A phenylalanine on one strand of the SCP2 domain-containing protein from Flavobacterium offered its ring to the binder, within a site that also took in a helical face and several loops. The target sequence, possibly one domain of the protein, was: MSKASEIKAAIKAIVDADPNYPMNVVVQSIEGETCTVKFASGFITSDVRLNATVTDGEDYLLLTPLEGSDVTILSIDGTLSNLVVIKIDQLKKFEFFQSGLKVAFDSEDKKVQIKNEAVNLKDLFSGFADIIKILKVGVLAPNAPSSTVTPDVLTAVEQLEAKINQLLK

The starting minibinder, 75 residues long, was: SDSEEDVEKAFEAFAKLSERTRNNIMLKMAQLDLEFGEALYKGGLKTDREAFNATMKVLRKYGITAKEFYDAITN

The two are predicted to dock like this:
Amino acid sequence: MSKASEIKAAIKAIVDADPNYPMNVVVQSIEGETCTVKFASGFITSDVRLNATVTDGEDYLLLTPLEGSDVTILSIDGTLSNLVVIKIDQLKKFEFFQSGLKVAFDSEDKKVQIKNEAVNLKDLFSGFADIIKILKVGVLAPNAPSSTVTPDVLTAVEQLEAKINQLLK
Amino acid sequence: SDSEEDVEKAFEAFAKLSERTRNNIMLKMAQLDLEFGEALYKGGLKTDREAFNATMKVLRKYGITAKEFYDAITN
């Protein structure tokens, strides 16, 4: 199909649908809850809203696309001032916060965060490991002292902590 | 080039489109043409005539006539 034929078909599709028409663009940069995108023409525009929007700054779902990747956007009213991302081809980061519960996945550091107002999941596992490190057994035999975890158990707990730190933050 | 009659028919059809549809056609032009996108960003395409004239300027670069544009928007 020629370029002219593609353009005519796109104009017809815009008119026939009379809804907001989606556009493919390339992510240029990320500015928190918005991004800057580059149209196929080379035109660059900013303040394109990402999938999640904060209300009052408390609860949100924010999907951050990878710079240089494609996203699909549309304009709520057809203007450049009301652009939103509706599909992300490559996701860099996922962040969820609702009523004190935070869940985040981050592809750059390859770590997961799960926490609420009281506790972080990493801290729970670290706390479990710390309890094991100080574990003592009561002995009821005469002249037998209390004992602590063996060096083998301590080594295994420390190896477990290292694995926790590879996944959780 | 385009006849004056074809151009005016295309403009009249363009102006009868909903504001949202005209806006989305202009966003398509911004995807096609950097100069158009910059003009739109600067607020330079405020009237239907300005929007139409700029749109036709882009379409003519691709060999699309006012008659072909009219056909695309009216079926």

Every structure and effect described here was predicted by computer, and nothing was measured in a laboratory. Each design introduced mutations into the best binder so far, termed the baseline, and was compared with it.

The first design combined p.Gly37Asp, p.Glu38Gln and p.Tyr41Phe. Glu38 had rested on target Phe43 and Tyr41 on target Phe43 and Leu80, both of which Gly37 grazed. Predicted binding was reduced, and the complex could not be modelled reliably. Aspartate may have been unwelcome beside these nonpolar groups.

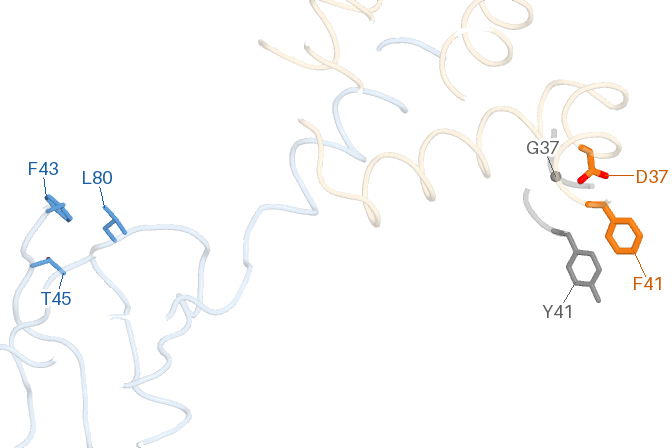
Binder p.Tyr41Phe and p.Gly37Asp (old side chains gray, new orange) with target Phe43, Thr45 and Leu80 (blue). Only one of the repeated predictions is pictured each time, with dashes for its possible hydrogen bonds; some don't hold up in repeat predictions, and the text doesn't count them.

Next came p.Leu27Ser, p.Ile64Leu and p.Phe69Leu. Leu27 had lain against target Met23, Gly78 and Leu80, Ile64 against target Ala4, Ile7 and Lys8, and Phe69 against target Ile11. The combination reduced predicted binding and left the binder's placement uncertain, perhaps because serine could not replace leucine's nonpolar surface.

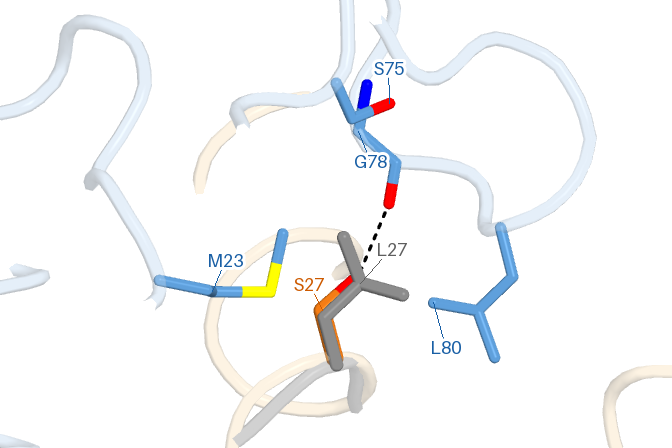
Binder p.Leu27Ser with target Met23, Gly78 and Leu80.

The mutation p.Ile64Leu recurred with p.Glu38Met and p.Ile73Lys, whose original residues met target Phe43 and Val15, respectively. Predicted binding was unchanged, and the baseline stood. Met38 only skimmed Phe43, Lys73 still reached Val15, and Leu64 kept target Ala4 and Ile7. Binder Glu68 lost its salt bridge to target Lys8, suggesting that this pairing was dispensable.

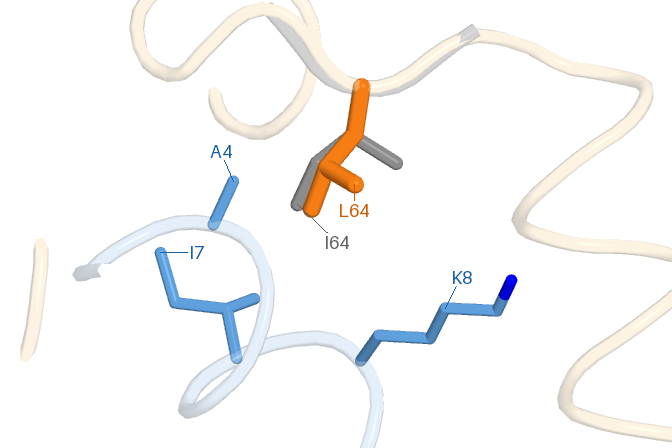
Binder p.Ile64Leu with target Ala4, Ile7 and Lys8.

Another design joined p.Asp33Gly, p.Leu40Asp and p.Phe69Val. Asp33 had brushed target Ser41, while Leu40 and Phe69 covered target Leu80 and Ile11, respectively. Predicted binding was reduced, with no dependable structure. Placing a carboxylate against Leu80 was one plausible cost.

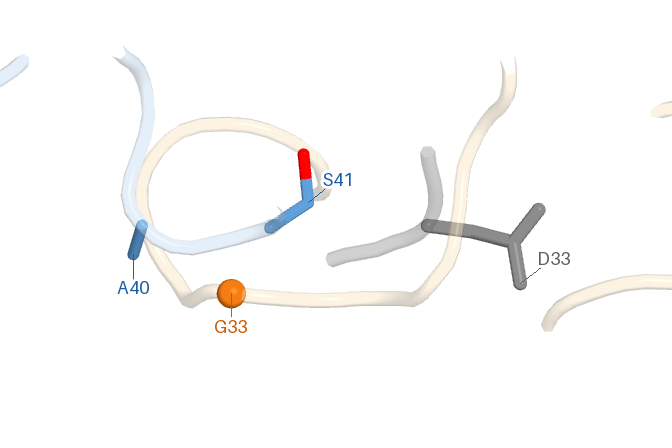
Binder p.Asp33Gly, overlaid on the baseline pose, with target Ala40 and Ser41.

The set p.Leu27Phe, p.Leu34Glu and p.Gly37Ala altered the leucines on target Met23 and Phe43, respectively, and the glycine near Phe43. It reduced predicted binding. No trustworthy arrangement emerged, so crowding at binder position 27 could not be separated from the new charge at 34.

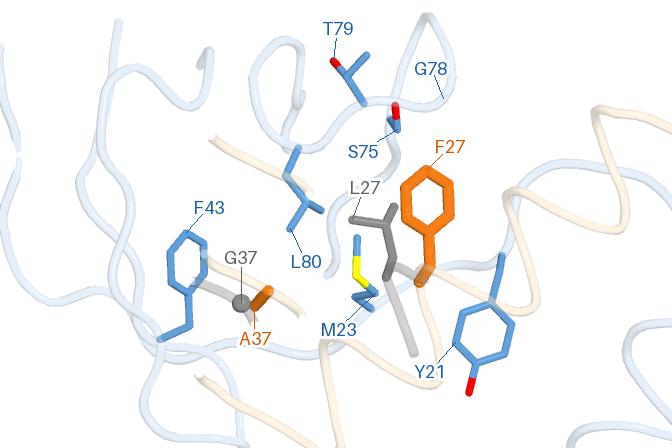
Binder p.Leu27Phe and p.Gly37Ala with target Met23, Phe43 and Leu80.

The binder's second helix then received p.Asn23Gln, p.Ile25Tyr and p.Gln31Val. Asn23 had hydrogen-bonded to the target Asp77 backbone, and Ile25 lay at the edge of target Ile11, Ile14 and Val15. Gln31 had contacted target Met23 and Phe39 and paired backbones with target Ser41. Predicted binding was reduced, and the model was too uncertain to say why.

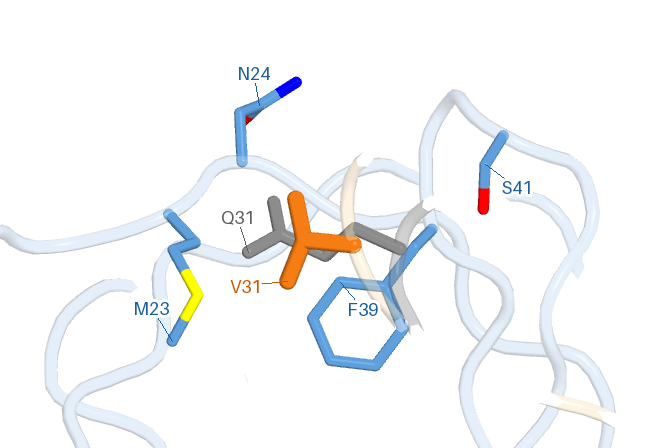
Binder p.Gln31Val with target Met23, Phe39 and Ser41.

With p.Ile25Lys, p.Ile64Thr and p.Asn75Gly, the changes fell on isoleucines facing the target helix and an asparagine just reaching target Lys12. The result was reduced predicted binding and an unresolved pose. More polar side chains probably suited the helix's nonpolar face poorly.

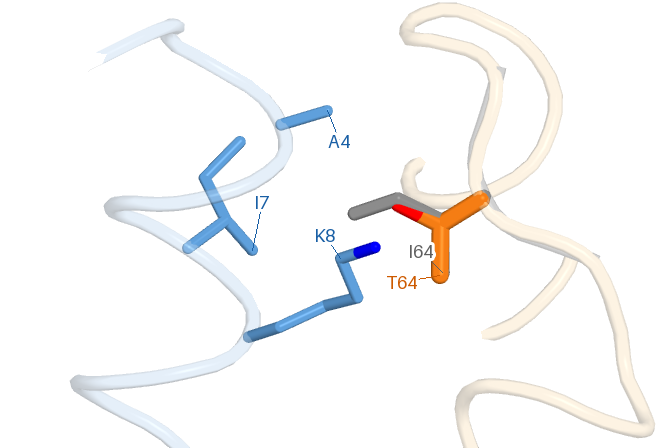
Binder p.Ile64Thr, overlaid on the baseline pose, with target Ala4, Ile7 and Lys8.

The pair p.Arg20Tyr and p.Phe69Tyr replaced residues lying on target Pro19 and Ile11, respectively. It left predicted binding unchanged and was not retained. Both contacts survived, Tyr20 added target Asp77, and binder Ile25 settled against target Ile14. Both sites apparently had room for tyrosine.

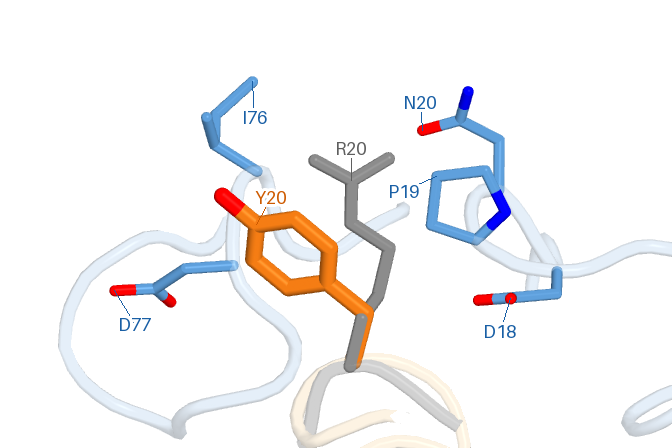
Binder p.Arg20Tyr with target Pro19 and Asp77.

In the design bearing p.Tyr62Lys and p.Ala72Leu, the original tyrosine had touched target Lys3 and Ile7, and the alanine target Ile11. Predicted binding was unchanged, so the baseline remained. Lys62 kept only Ile7, whereas Leu72 spanned target Lys8 and Ile11, a gain that may have balanced the loss.

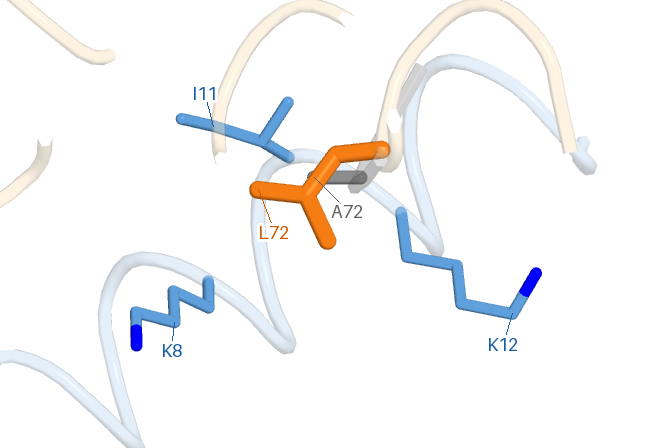
Binder p.Ala72Leu with target Lys8, Ile11 and Lys12.

The mutations p.Leu27Ile, p.Gln31Arg and p.Leu34Phe revisited the residues beside target Met23 and the leucine on target Phe43. Together they reduced predicted binding, leaving no credible pose. Altered side-chain shapes or arginine's charge could have been responsible.

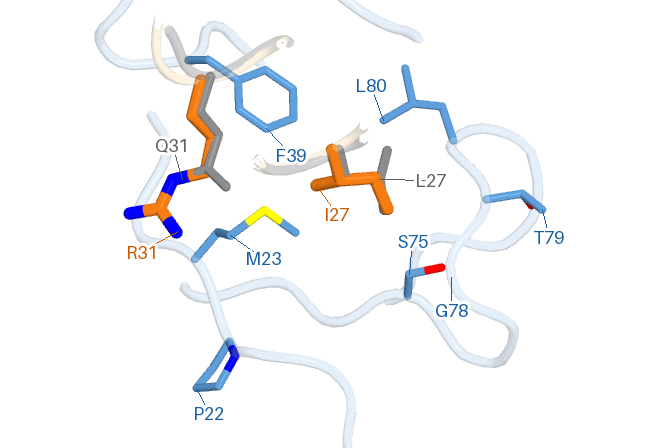
Binder p.Leu27Ile and p.Gln31Arg with target Met23, Phe39 and Leu80.

Charges were redistributed by p.Lys28Leu, p.Gln31Glu and p.Glu68Lys. Lys28 had lain on target Ala10 and Ile14, Gln31 on target Met23 and Phe39, and Glu68 had paired with target Lys8. Predicted binding improved, and all three entered the baseline. Leu28 added target Ile11 and Tyr21, Glu31 hydrogen-bonded to Tyr21, and binder Leu27 also met that ring. Surrounding the tyrosine with nonpolar groups and a hydrogen-bond acceptor seemingly outweighed the lost salt bridge.

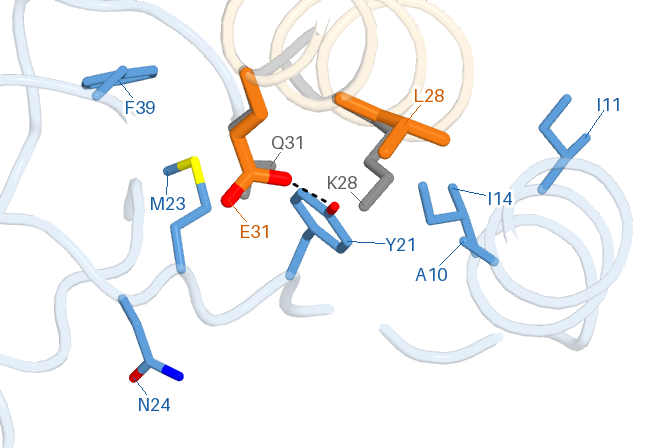
Binder p.Gln31Glu and p.Lys28Leu with target Ile14, Tyr21 and Met23.

On this background, p.Glu31Asp shortened the partner of target Tyr21, and p.Asp33Leu changed a loop residue bordering target Ser41. Predicted binding was reduced. Asp31 bonded to the target Ala40 backbone, but both it and Leu27 lost Tyr21, a likely cost. Leu33 stayed peripheral, although an effect on the loop could not be excluded.

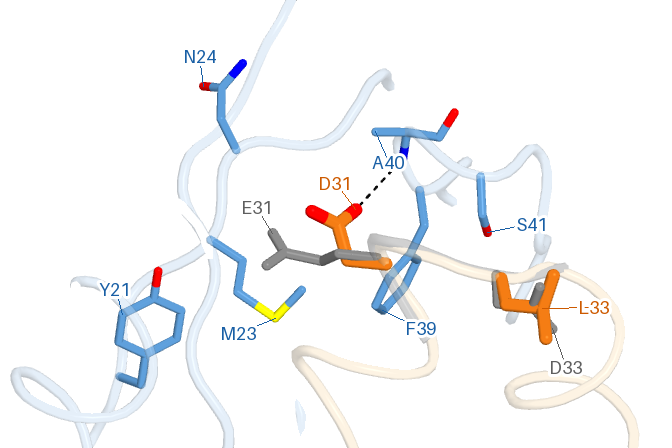
Binder p.Glu31Asp and p.Asp33Leu with target Tyr21, Ala40 and Ser41.

The following design carried p.Asn23Phe, p.Leu34Met and p.Leu40Phe, at residues that had engaged target Asp77, Phe43 and Leu80, respectively. Predicted binding was greatly reduced, and no reliable complex was obtained. The new rings may have been too bulky for the target loop bearing Asp77 and Leu80.

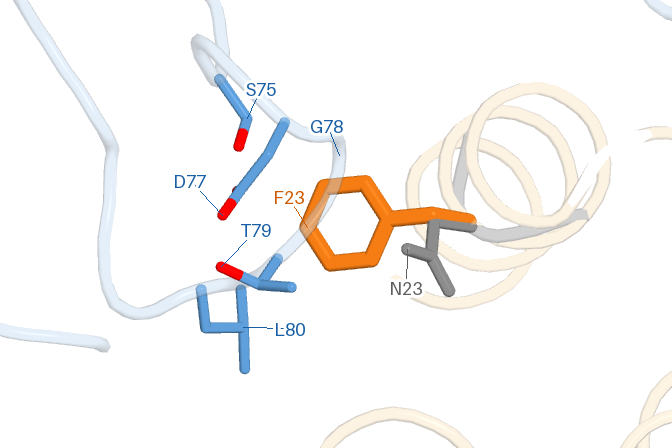
Binder p.Asn23Phe, overlaid on the baseline pose, with target Asp77, Gly78 and Leu80.

The mutation p.Glu31Asp returned alongside p.Leu17Met and p.Asn24Ser. Binder Leu17 had contacted target Val15, Asn24 target Ile14 and Tyr21, and Glu31 had bonded to that tyrosine. This design improved predicted binding and became the baseline. Met17 only grazed Val15, Ser24 hydrogen-bonded to the target Pro19 backbone, and Asp31 bonded to both Tyr21 and the target Ala40 backbone. Serine's new bond may have helped, and aspartate was perhaps acceptable here because it reached the tyrosine.

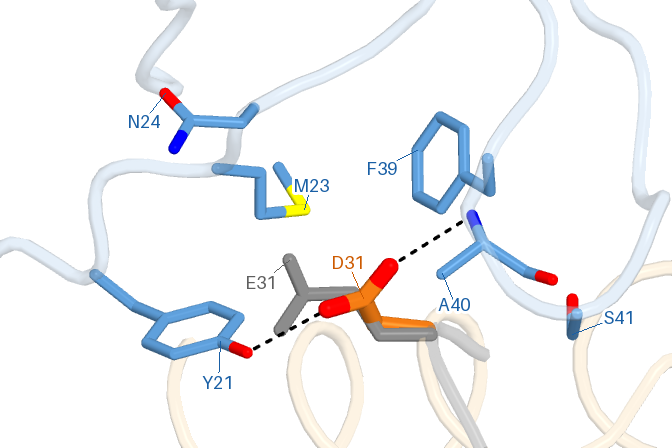
Binder p.Glu31Asp with target Tyr21, Met23 and Ala40.

Then p.Asp31Glu lengthened the residue bonded to target Tyr21 and Ala40, while p.Gly37Ala added a methyl group where glycine had scarcely met target Phe43 and Leu80. Predicted binding improved, and both were carried forward. Glu31 gave up Ala40 but lay against Tyr21 while still bonding to it, and Ala37 rested on Phe43. Binder Ser18 and Thr21 gained hydrogen bonds to target Asp18, although a few other contacts lapsed. Closer packing on both rings was a plausible explanation.

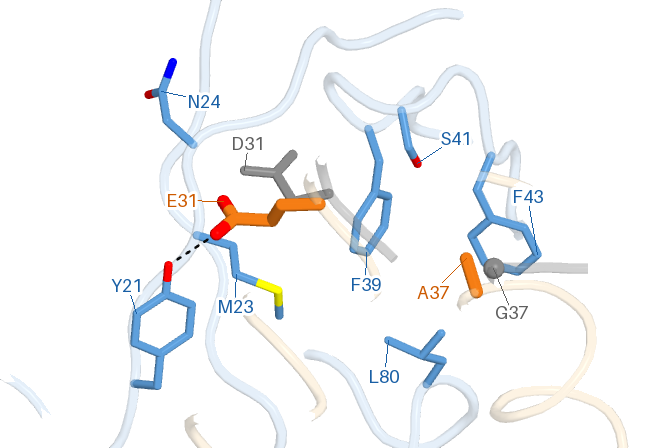
Binder p.Asp31Glu and p.Gly37Ala with target Tyr21, Met23 and Phe43.

The combination of p.Glu31Val, p.Leu34Met and p.Tyr41Met replaced the glutamate on target Tyr21 and the leucine and tyrosine on target Phe43. A large reduction in predicted binding followed. Val31 kept its backbone bond to target Ser41 but lost Tyr21, Met34 shifted to target Gly42, and Met41 retained the old partners. Hydrogen bonds to target Asp18 also disappeared, so lost polar anchoring probably contributed.

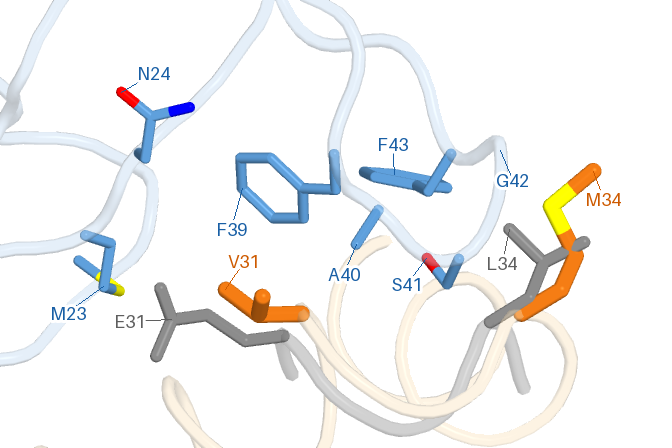
Binder p.Glu31Val and p.Leu34Met with target Ser41, Gly42 and Phe43.

A further design introduced p.Leu27Trp, p.Leu28Asn and p.Ala37Met. Leu27 had touched target Tyr21, Met23, Ser75 and Leu80, Leu28 target Ala10, Ile14 and Tyr21, and Ala37 target Phe43. Predicted binding was sharply reduced. Trp27 and Met37 nevertheless reached more of the target, and Asn28 bonded to Tyr21. The added contacts did not explain the result, though lost packing on Ala10, Ile14 and Tyr21 may have mattered.

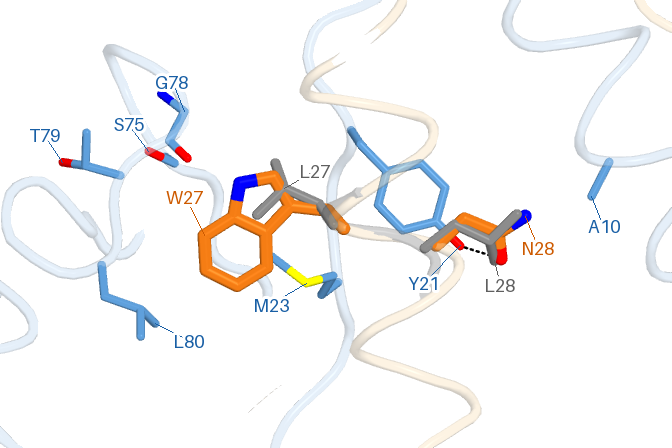
Binder p.Leu27Trp and p.Leu28Asn with target Ala10, Tyr21, Met23 and Leu80.

The neighbouring mutations p.Leu40Glu and p.Tyr41Asn changed residues that had covered target Leu80 and, for Tyr41, target Phe43. They greatly reduced predicted binding, and the binder could not be placed with confidence. Polar side chains presumably made a poor cover for this hydrophobic patch.

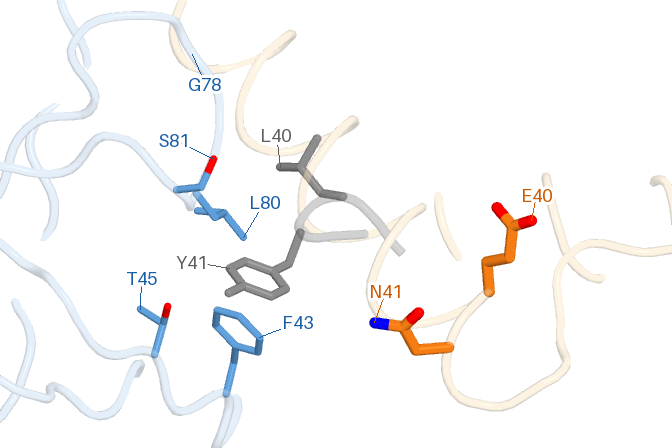
Binder p.Tyr41Asn and p.Leu40Glu, overlaid on the baseline pose, with target Phe43 and Leu80.

The best design overall carried p.Leu17Met, p.Asn24Ser, p.Lys28Leu, p.Gln31Glu, p.Gly37Ala and p.Glu68Lys. Its interface was modelled confidently, and predicted binding was greatly improved over the start. Its sequence was: SDSEEDVEKAFEAFAKMSERTRNSIMLLMAELDLEFAEALYKGGLKTDREAFNATMKVLRKYGITAKKFYDAITN

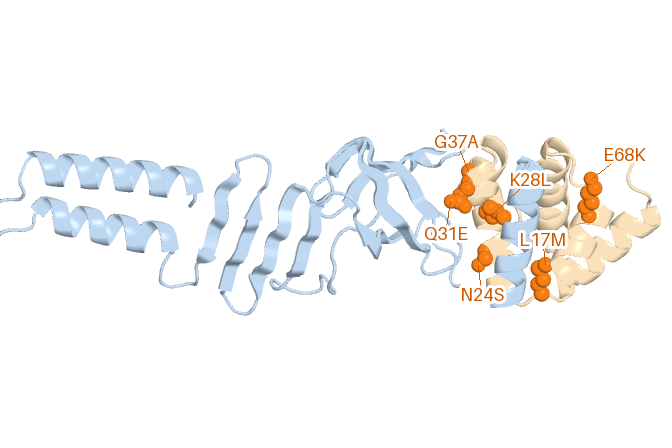
The final complex, with the target pale blue, the binder pale orange and side chains differing from the start as orange spheres.

Because mutations always came in groups, preferences at single positions remained inferences. The predictions favored a binder that enclosed target Tyr21, with leucines at 27 and 28 and an acidic residue at 31, preferably glutamate, able to hydrogen-bond to it. Small hydroxyl-bearing residues at binder positions 18, 21 and 24 suited the target loop at Asp18 and Pro19. Target Phe43 and Leu80 were best covered by binder Leu34, Ala37, Leu40 and Tyr41, while largely nonpolar residues at 32, 59, 64 and 69 lined the target helix. Binder positions 20, 62, 72 and 73 tolerated change, and the salt bridge from 68 was unnecessary. The predictions disfavored combinations that placed acids at 34, 37 or 40, aromatic rings at 23 or 27, asparagine at 28 or 41, or valine or arginine at 31.